# Side-chain swaps in a minibinder against a BNR/Asp-box repeat protein

The binder covered a patch of strand and neighbouring loops on a BNR/Asp-box repeat protein from Actinomycetota. This surface combined exposed hydrophobic side chains and backbone groups with several acidic residues.

Target sequence: MTGTSLVFVECALGIVAVDLDGEAVVGFASDARLERPALELALPLVLDADVHGSTVVAVVDRRPPLIVSSDGGGSWREAGGGLPPGRAVAISPQHPDRILFATAERLYLSEDGGRFWRALAPELIDVTRVAWDAGE

Starting binder, 83 residues: NQEVIDALAEELAEKLEEALEAFREAIKGKSKKEKARIRTEYVRLMIRIYKKYLKRAKELRSKELAERAKALLRAALEEVFAN

Modelled complex:
């Protein structure tokens, strides 16, 4: 299993594997682990968050649905203008400029630290968590 | 009502089997690359079919229909992923 092209999505079907190169659901992944330690952020309405080094990305229950910090949460910029309400976010541990964002039905990928986002082809149902395959 | 739930589950099962039959035919003689594209198309189709019945289950407040619909979809997708 390649480590950088595969992501796991917890949704109404259970946990599915999505291949980013093909932009396709490719199987079930019931053994995948998507949980992360909770982040304590002194911010209202945070639904999900992830951290890598000094980069923190949070899904917030407002528009736009994302905020990004490059200084460990000291200051924030808005991200994801125009995107629907969010559910989950994950930073690639191997390529931290790659960030996966999920709404209830769609996945979005940024390759530049959350500045530009593109929709991925899969349509899903009730997404609750996302995670990058750790890879080897 | 149980009769409505049973009819909807049977209808979903028929639609998913029709999609599987079409999938089996579509992949005959195709390259690995073309089969991958066809799998993606049929996964998308089957999920869209399933969503209609999940919506009906929510309208009917039927956990049974929701669980039956999920099981039917997963079984169909397992065949698609296996090919």
């Amino acid at each position: 299993m390649t480590g950088t092209s595969l992501v796991f999505v917890e949704c109404a079907l259970g946990i599915v594997a999505v291949d980013l190169d093909g932009e396709a659901v490719v199987g079930f992944a019931s053994d995948a682990r998507l949980e992360r330690p909770a982040l304590e952020l002194a911010l209202p309405l945070v639904l999900d968050a992830d951290v890598h080094g000094s980069t923190v990305v949070a899904v917030v229950d407002r528009r736009p649905p994302l905020i990004v910090s490059s200084d460990g949460g000291g200051s924030w910029r808005e991200a994801g203008g125009g995107l629907p309400p969010g559910r989950a976010v994950a930073i690639s541990p191997q390529h931290p400029d790659r960030i996966l964002f999920a709404t209830a039905e769609r996945l979005y990928l940024s390759e530049d630290g959350g500045r530009f986002w593109r929709a991925l082809a899969p349509e899903l149902i009730d997404v609750t968590r996302v995670a990058w395959d750790a890879g080897e | 009502n149980q009769e409505v739930i049973d009819a909807l589950a049977e209808e979903l099962a028929e639609k998913l089997e029709e999609a599987l039959e079409a999938f089996r035919e579509a992949i005959k003689g195709k390259s690995k690359k073309e089969k991958a594209r066809i799998r993606t198309e049929y996964v998308r189709l089957m999920i869209r079919i399933y969503k209609k019945y999940l919506k009906r289950a929510k309208e009917l407040r039927s956990k049974e229909l929701a669980e039956r619909a999920k099981a039917l979809l997963r079984a169909a997708l397992e065949e698609v992923f296996a090919n």

At the start, the binder's helix 2 lay against target L13, A24, E123 and I125, while helix 3 covered target L13 and the strand from V25 to F28. All structures and outcomes here were computed, by modelling each complex and assessing its interface, and none was measured. Each mutant was made from and compared with the best design so far, called the reference. Swaps always refer to binder residues.

## R44Q

Binder R44, on helix 2, only grazed target A121. With glutamine in its place, the mutant ranked far higher and became the reference. Q44 formed a hydrogen bond to the backbone of target E123, suggesting that the shorter, neutral amide suited this loop better than a long arginine.

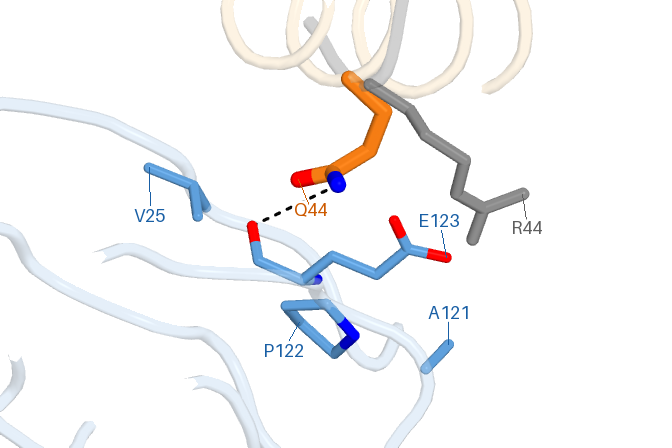
R44Q near target V25, A121, P122 and E123, with the old side chain gray, the new one orange and target residues blue. Only one of the repeated predictions is pictured each time, with dashes for its possible hydrogen bonds; some don't hold up in repeat predictions, and the text doesn't count them.

## V43I and R48K

Two helix 2 residues changed together: V43, which rested on target V25, and R48, now only lightly touching target E123. The pair was predicted to bind far worse and was dropped. I43 kept only marginal contact with V25, and K48 had no steady partner. The binder also lost the Q44 hydrogen bond and a salt bridge from its K58 to target D126. Helix 2 may have shifted, though neither swap could be blamed alone.

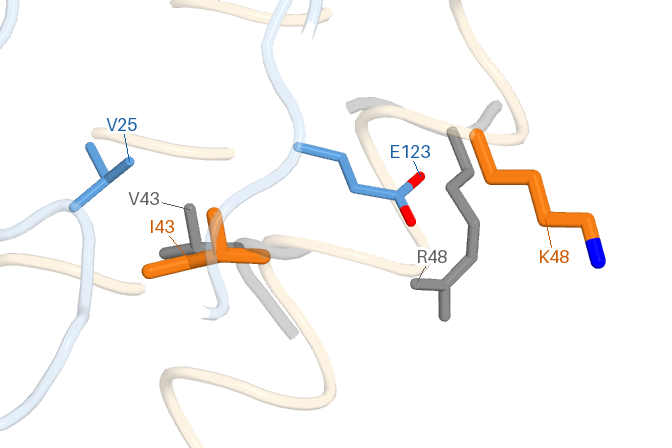
V43I and R48K with target V25 and E123.

## K51M and R74E

On helix 2, K51 formed a salt bridge with target E105 and lay against target I125. On helix 3, R74 hydrogen-bonded to the backbone of target L13 and leaned on target F28. Swapping both gave a far inferior design by the score, so the reference stayed. The mutant could not be placed reliably on the target. Removing two positive charges and adding a negative one may have been costly near an acidic surface, but the separate effects were unresolved.

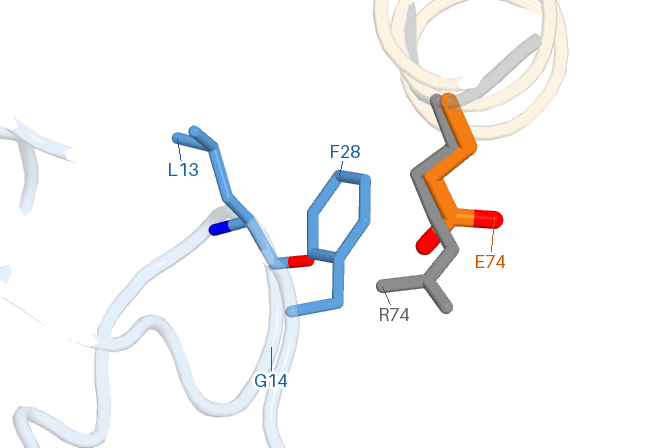
R74E, laid onto the earlier design's pose, near target L13, G14 and F28.

## L54S

L54, on helix 2, brushed target A12, I125 and D126. The serine mutant ranked lower and was set aside. S54 made no lasting contact, and binder I47 lost its packing against target L13, although binder K51 gained a salt bridge with target E123. Even a lightly touching leucine may have supplied useful hydrophobic bulk.

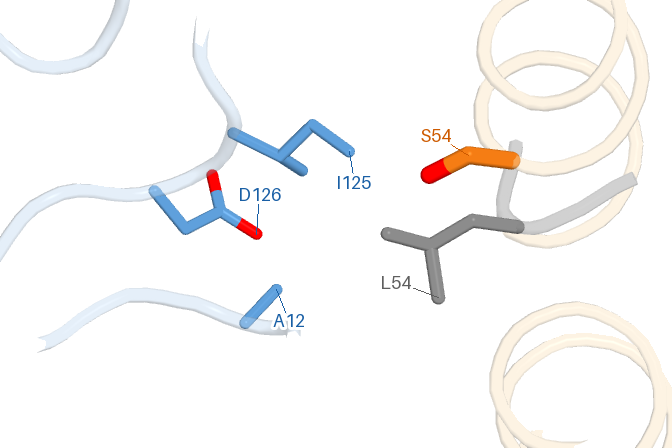
L54S beside target A12, I125 and D126.

## R74K

This swap kept the positive charge of binder R74, which touched target F28 and bonded to the L13 backbone. The mutant was expected to be a much weaker binder and was not kept. K74 still lay against F28 but lacked the hydrogen bond. Lysine has less reach and fewer donor groups than arginine, which may have mattered in this particular reference.

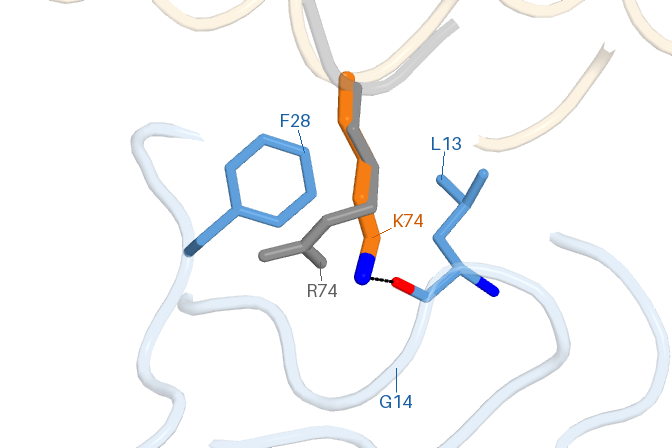
R74K with target L13, G14 and F28.

## F81L

F81, at the end of helix 3, spanned target V25, V26, G27 and F28. Leucine there ranked far lower, and phenylalanine stayed. L81 touched the same residues, but binder Q44, I47 and K58 lost their respective links to target E123, L13 and D126, while binder K51 gained a salt bridge to E123. A flat ring may have seated better over the strand's glycine, helping to position the whole binder.

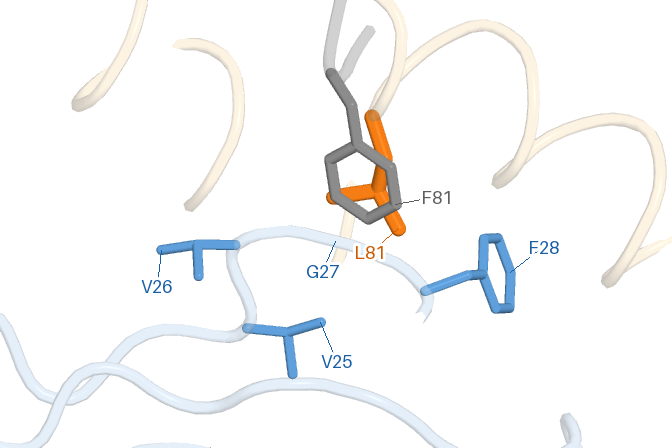
F81L over target V25, V26, G27 and F28.

## I47Y

In the middle of helix 2, I47 sat against target L13 and I125. Predicted binding was far worse with tyrosine, leaving the reference unchanged. Y47 reached target L13, E123 and L124, while the binder's Q44 hydrogen bond and K58 salt bridge disappeared. The large ring probably displaced the helix from these partners.

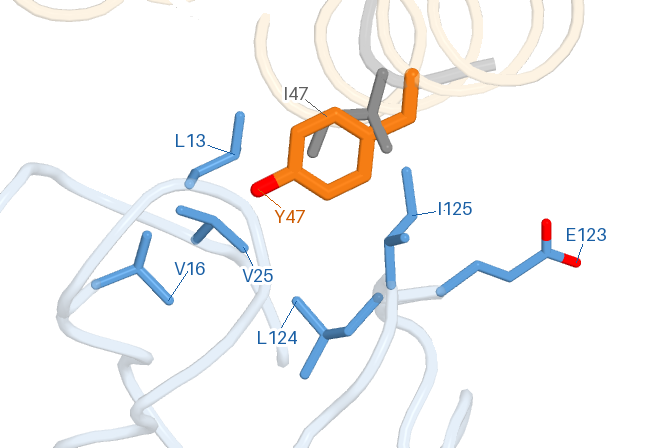
I47Y among target L13, V16, V25, E123, L124 and I125.

## L73F

L73, on helix 3, contacted target L13. The phenylalanine mutant was superior by the score and became the reference. F73 also contacted L13, and the gains appeared elsewhere: binder Q44 met target P122, and binder Y50 hydrogen-bonded to the backbone of target A12. Binder K70 lost its contact with L13. The benefit may have come from a small resettling of the helices.

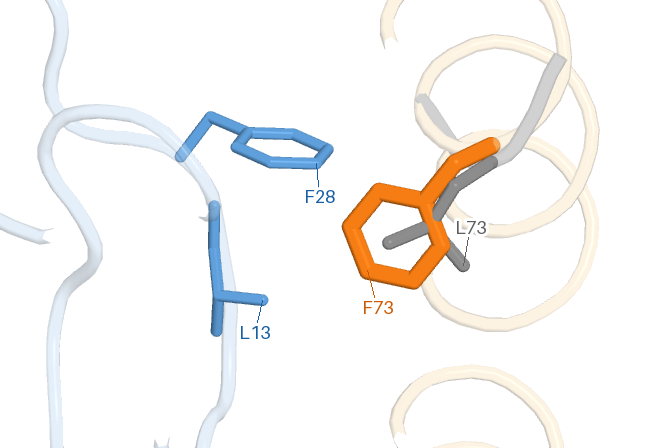
L73F next to target L13 and F28.

## I47L

Binder I47, still against target L13 and I125, was swapped for its isomer leucine. The mutant ranked far lower and was discarded. No dependable binding arrangement emerged. Because size and hydrophobicity were essentially unchanged, the position of the side chain's branch probably mattered.

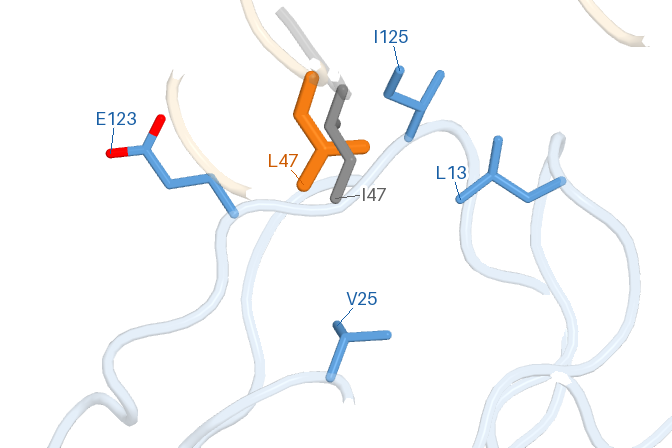
I47L with target L13, V25, E123 and I125.

## F81M

Methionine replaced binder F81, which covered the target strand from V25 to F28. This design was predicted to bind far worse, and the reference held. Its placement was too uncertain for contacts to be read. Together with F81L, it suggested that an aliphatic or flexible hydrophobic chain could not stand in for the rigid ring.

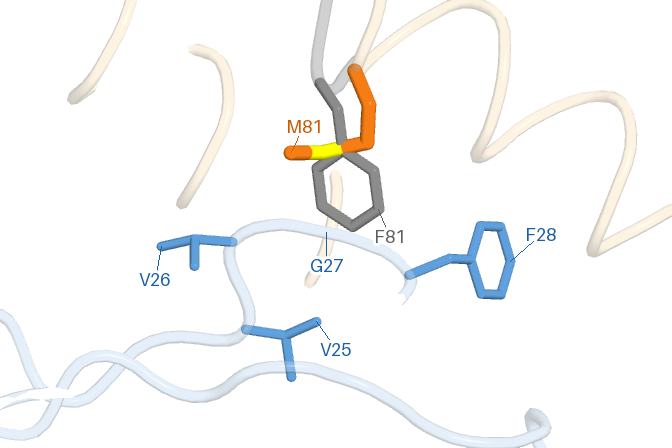
F81M beside target V25, V26, G27 and F28.

## I47F

Phenylalanine took the place of binder I47, the neighbour of target L13 and I125. By the score it was far inferior, so isoleucine remained. The model gave no trustworthy pose. Since phenylalanine lacks tyrosine's hydroxyl, the results at this position pointed to shape more than polarity.

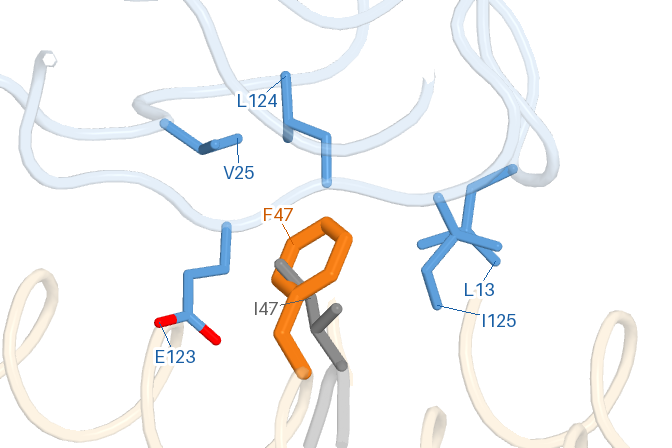
I47F among target L13, V25, E123, L124 and I125.

## K51W

Binder K51, paired with target E105 and resting on target I125, became tryptophan. The mutant ranked far below the reference and was dropped. Its position on the target was uncertain. Lysine offers a slim hydrocarbon stem and a charged tip, and a bulky neutral ring probably could not fill both roles.

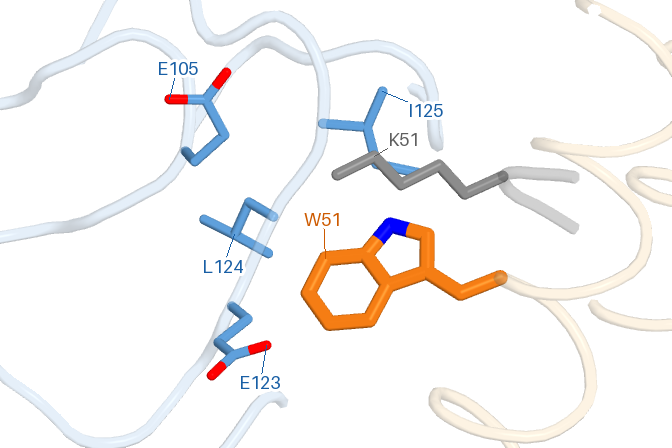
K51W near target E105, E123, L124 and I125.

## L54F and R74K

In the current reference, binder L54 lay against target I125, and binder R74 touched target F28 without its earlier hydrogen bond. The double mutant ranked about the same and was not carried forward. F54 spread over target A12, I125 and D126, while K74 stayed on F28. Either the broader packing offset a cost of lysine, or arginine mattered less in this background.

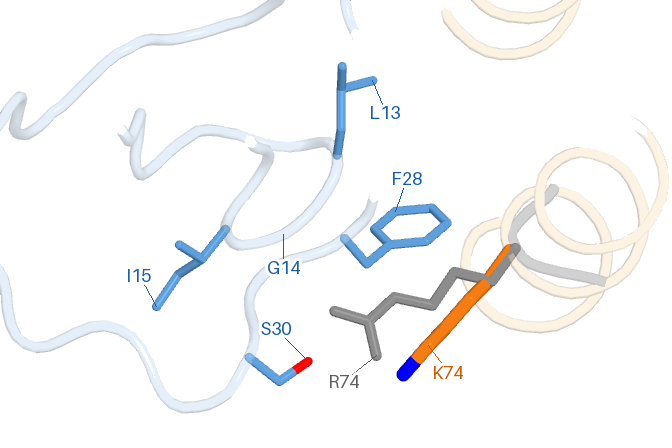
R74K with target L13, G14, I15, F28 and S30.

## A36K and F73T

A36, on helix 2, had no regular contact with the target, while F73 on helix 3 touched target L13. The mutant was expected to be a stronger binder, and both swaps entered the reference. K36 formed a salt bridge with target D19, and T73 kept the L13 contact. Binder Y50 gained packing against target A12 and binder K70 returned to L13, while binder I47 left L13. The new charge pair was a plausible contributor, but neither swap was tested alone.

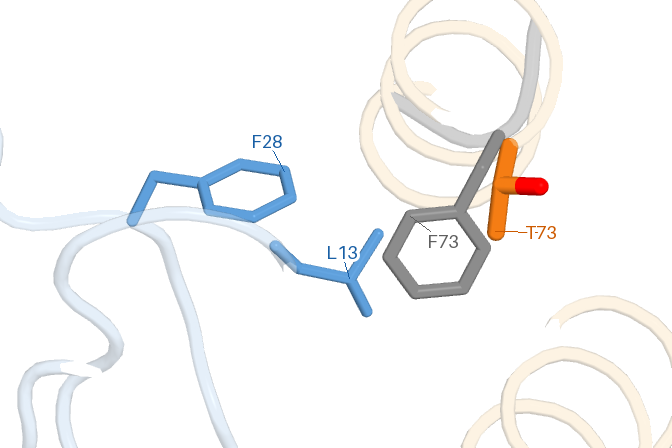
F73T beside target L13 and F28.

## R74E

Binder R74 once again bonded to the backbone of target L13 and leaned on target F28. Reversing its charge left predicted binding about level, and arginine was retained. E74 kept the F28 contact without the hydrogen bond. That bond was therefore apparently dispensable here, and its loss could not fully explain the earlier R74K result. This also cast suspicion on K51M in the K51M and R74E pair, although the reference had since changed.

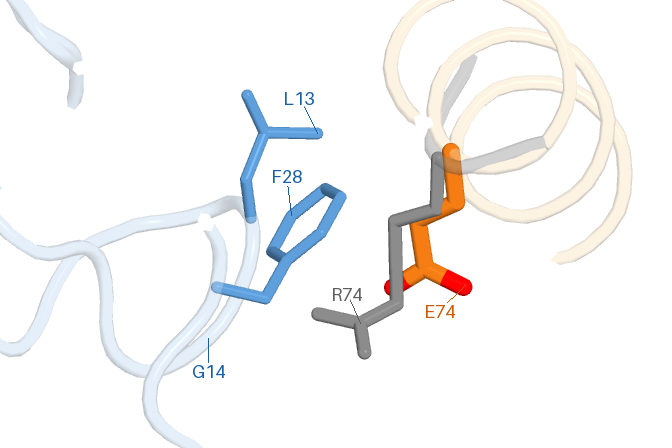
R74E near target L13, G14 and F28.

## V43N

Binder V43, in hydrophobic contact with target V25, became a polar asparagine. The mutant ranked lower and was not adopted. N43 hydrogen-bonded to the V25 backbone in place of that packing. The bond probably did not repay the lost contact and the cost of taking an amide out of water.

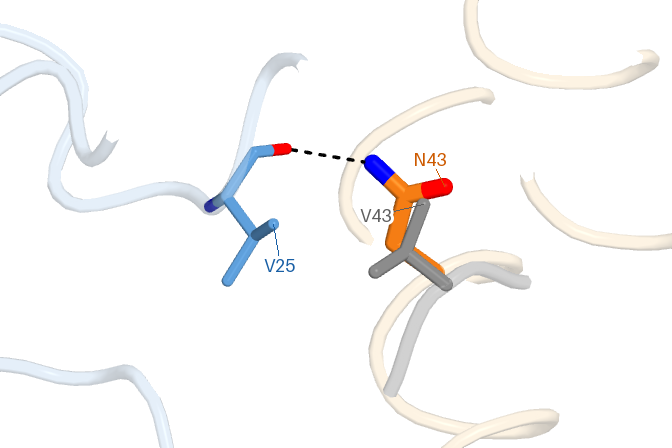
V43N with target V25.

## V43W

The same binder valine, resting on target V25, was swapped for tryptophan. This was predicted to bind worse, so valine stayed. W43 touched target L13 and V25 and bonded to the backbone of target E123, and binder R74 gained packing on L13. However, binder T40 lost contact with target A24. The ring may have made its extra contacts at the expense of the neighbouring fit.

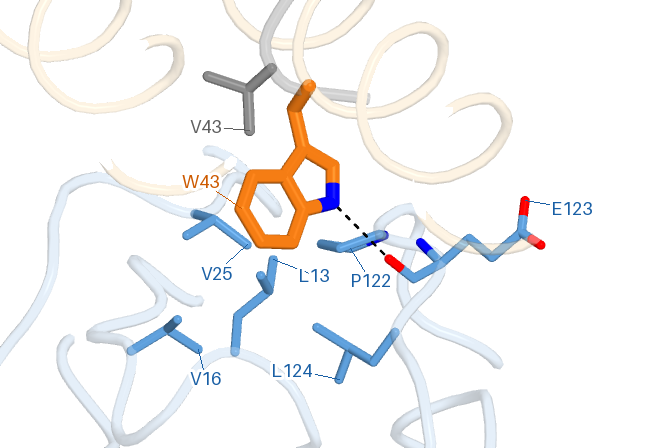
V43W among target L13, V16, V25, P122, E123 and L124.

## R48E

R48, on helix 2, had no persistent target contact in this reference. The glutamate mutant was about equal by the score and was not kept. E48 sat near the like charge of target E123 without evident cost, perhaps because water screened the charges or the side chains could move apart.

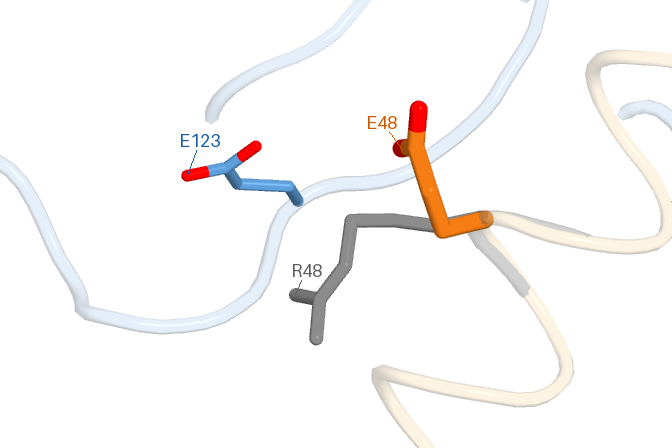
R48E near target E123.

## The resulting design

The best design overall was the mutant that introduced A36K and F73T. It differed from the start by A36K, R44Q and L73T, ranked far higher than the start, and had a confidently predicted interface.

Final binder: NQEVIDALAEELAEKLEEALEAFREAIKGKSKKEKKRIRTEYVQLMIRIYKKYLKRAKELRSKELAERAKALTRAALEEVFAN

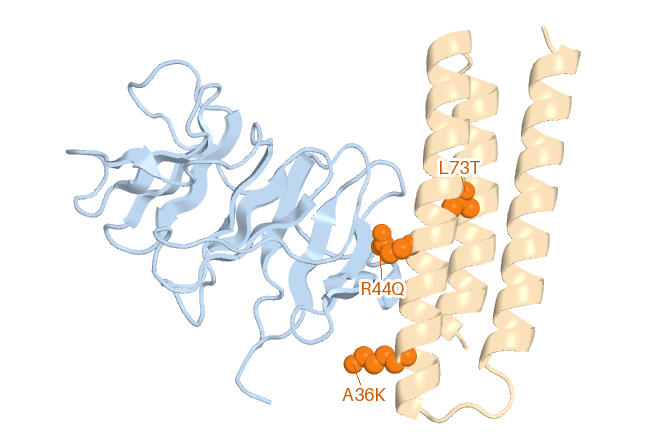
The whole final complex, with the target pale blue, the binder pale orange and the side chains that differ from the start as orange spheres.

## What this target wants from a binder

The predictions favored closely fitted hydrophobic side chains at the centre of the interface. These were the binder's aromatic F81 over the target strand from V25 to F28, its branched I47 against target I125, and its small V43 on target V25. Binder T40, Y50, K70, T73, L77 and E78 completed the cover of target A24, A12, L13 and F28. At binder position 54, hydrophobic bulk was preferred to serine.

Around that centre, they favored a glutamine at binder position 44, bonded to the backbone of target E123, which gave the only large gain from a single swap. Binder K36, K51 and K58 paired with target D19, E105 and D126 respectively, though only K51 was tested alone. Binder positions 48 and 74 accepted glutamate in the final background, but position 74 had been sensitive earlier.

The predictions argued against replacing the binder's F81 with leucine or methionine, putting leucine or an aromatic ring at 47, making 43 polar or bulky, and giving up the lysine at 51. Neither a conservative swap nor added contacts ensured a higher rank, and several lower-ranked mutants lost interactions well away from the swapped residue.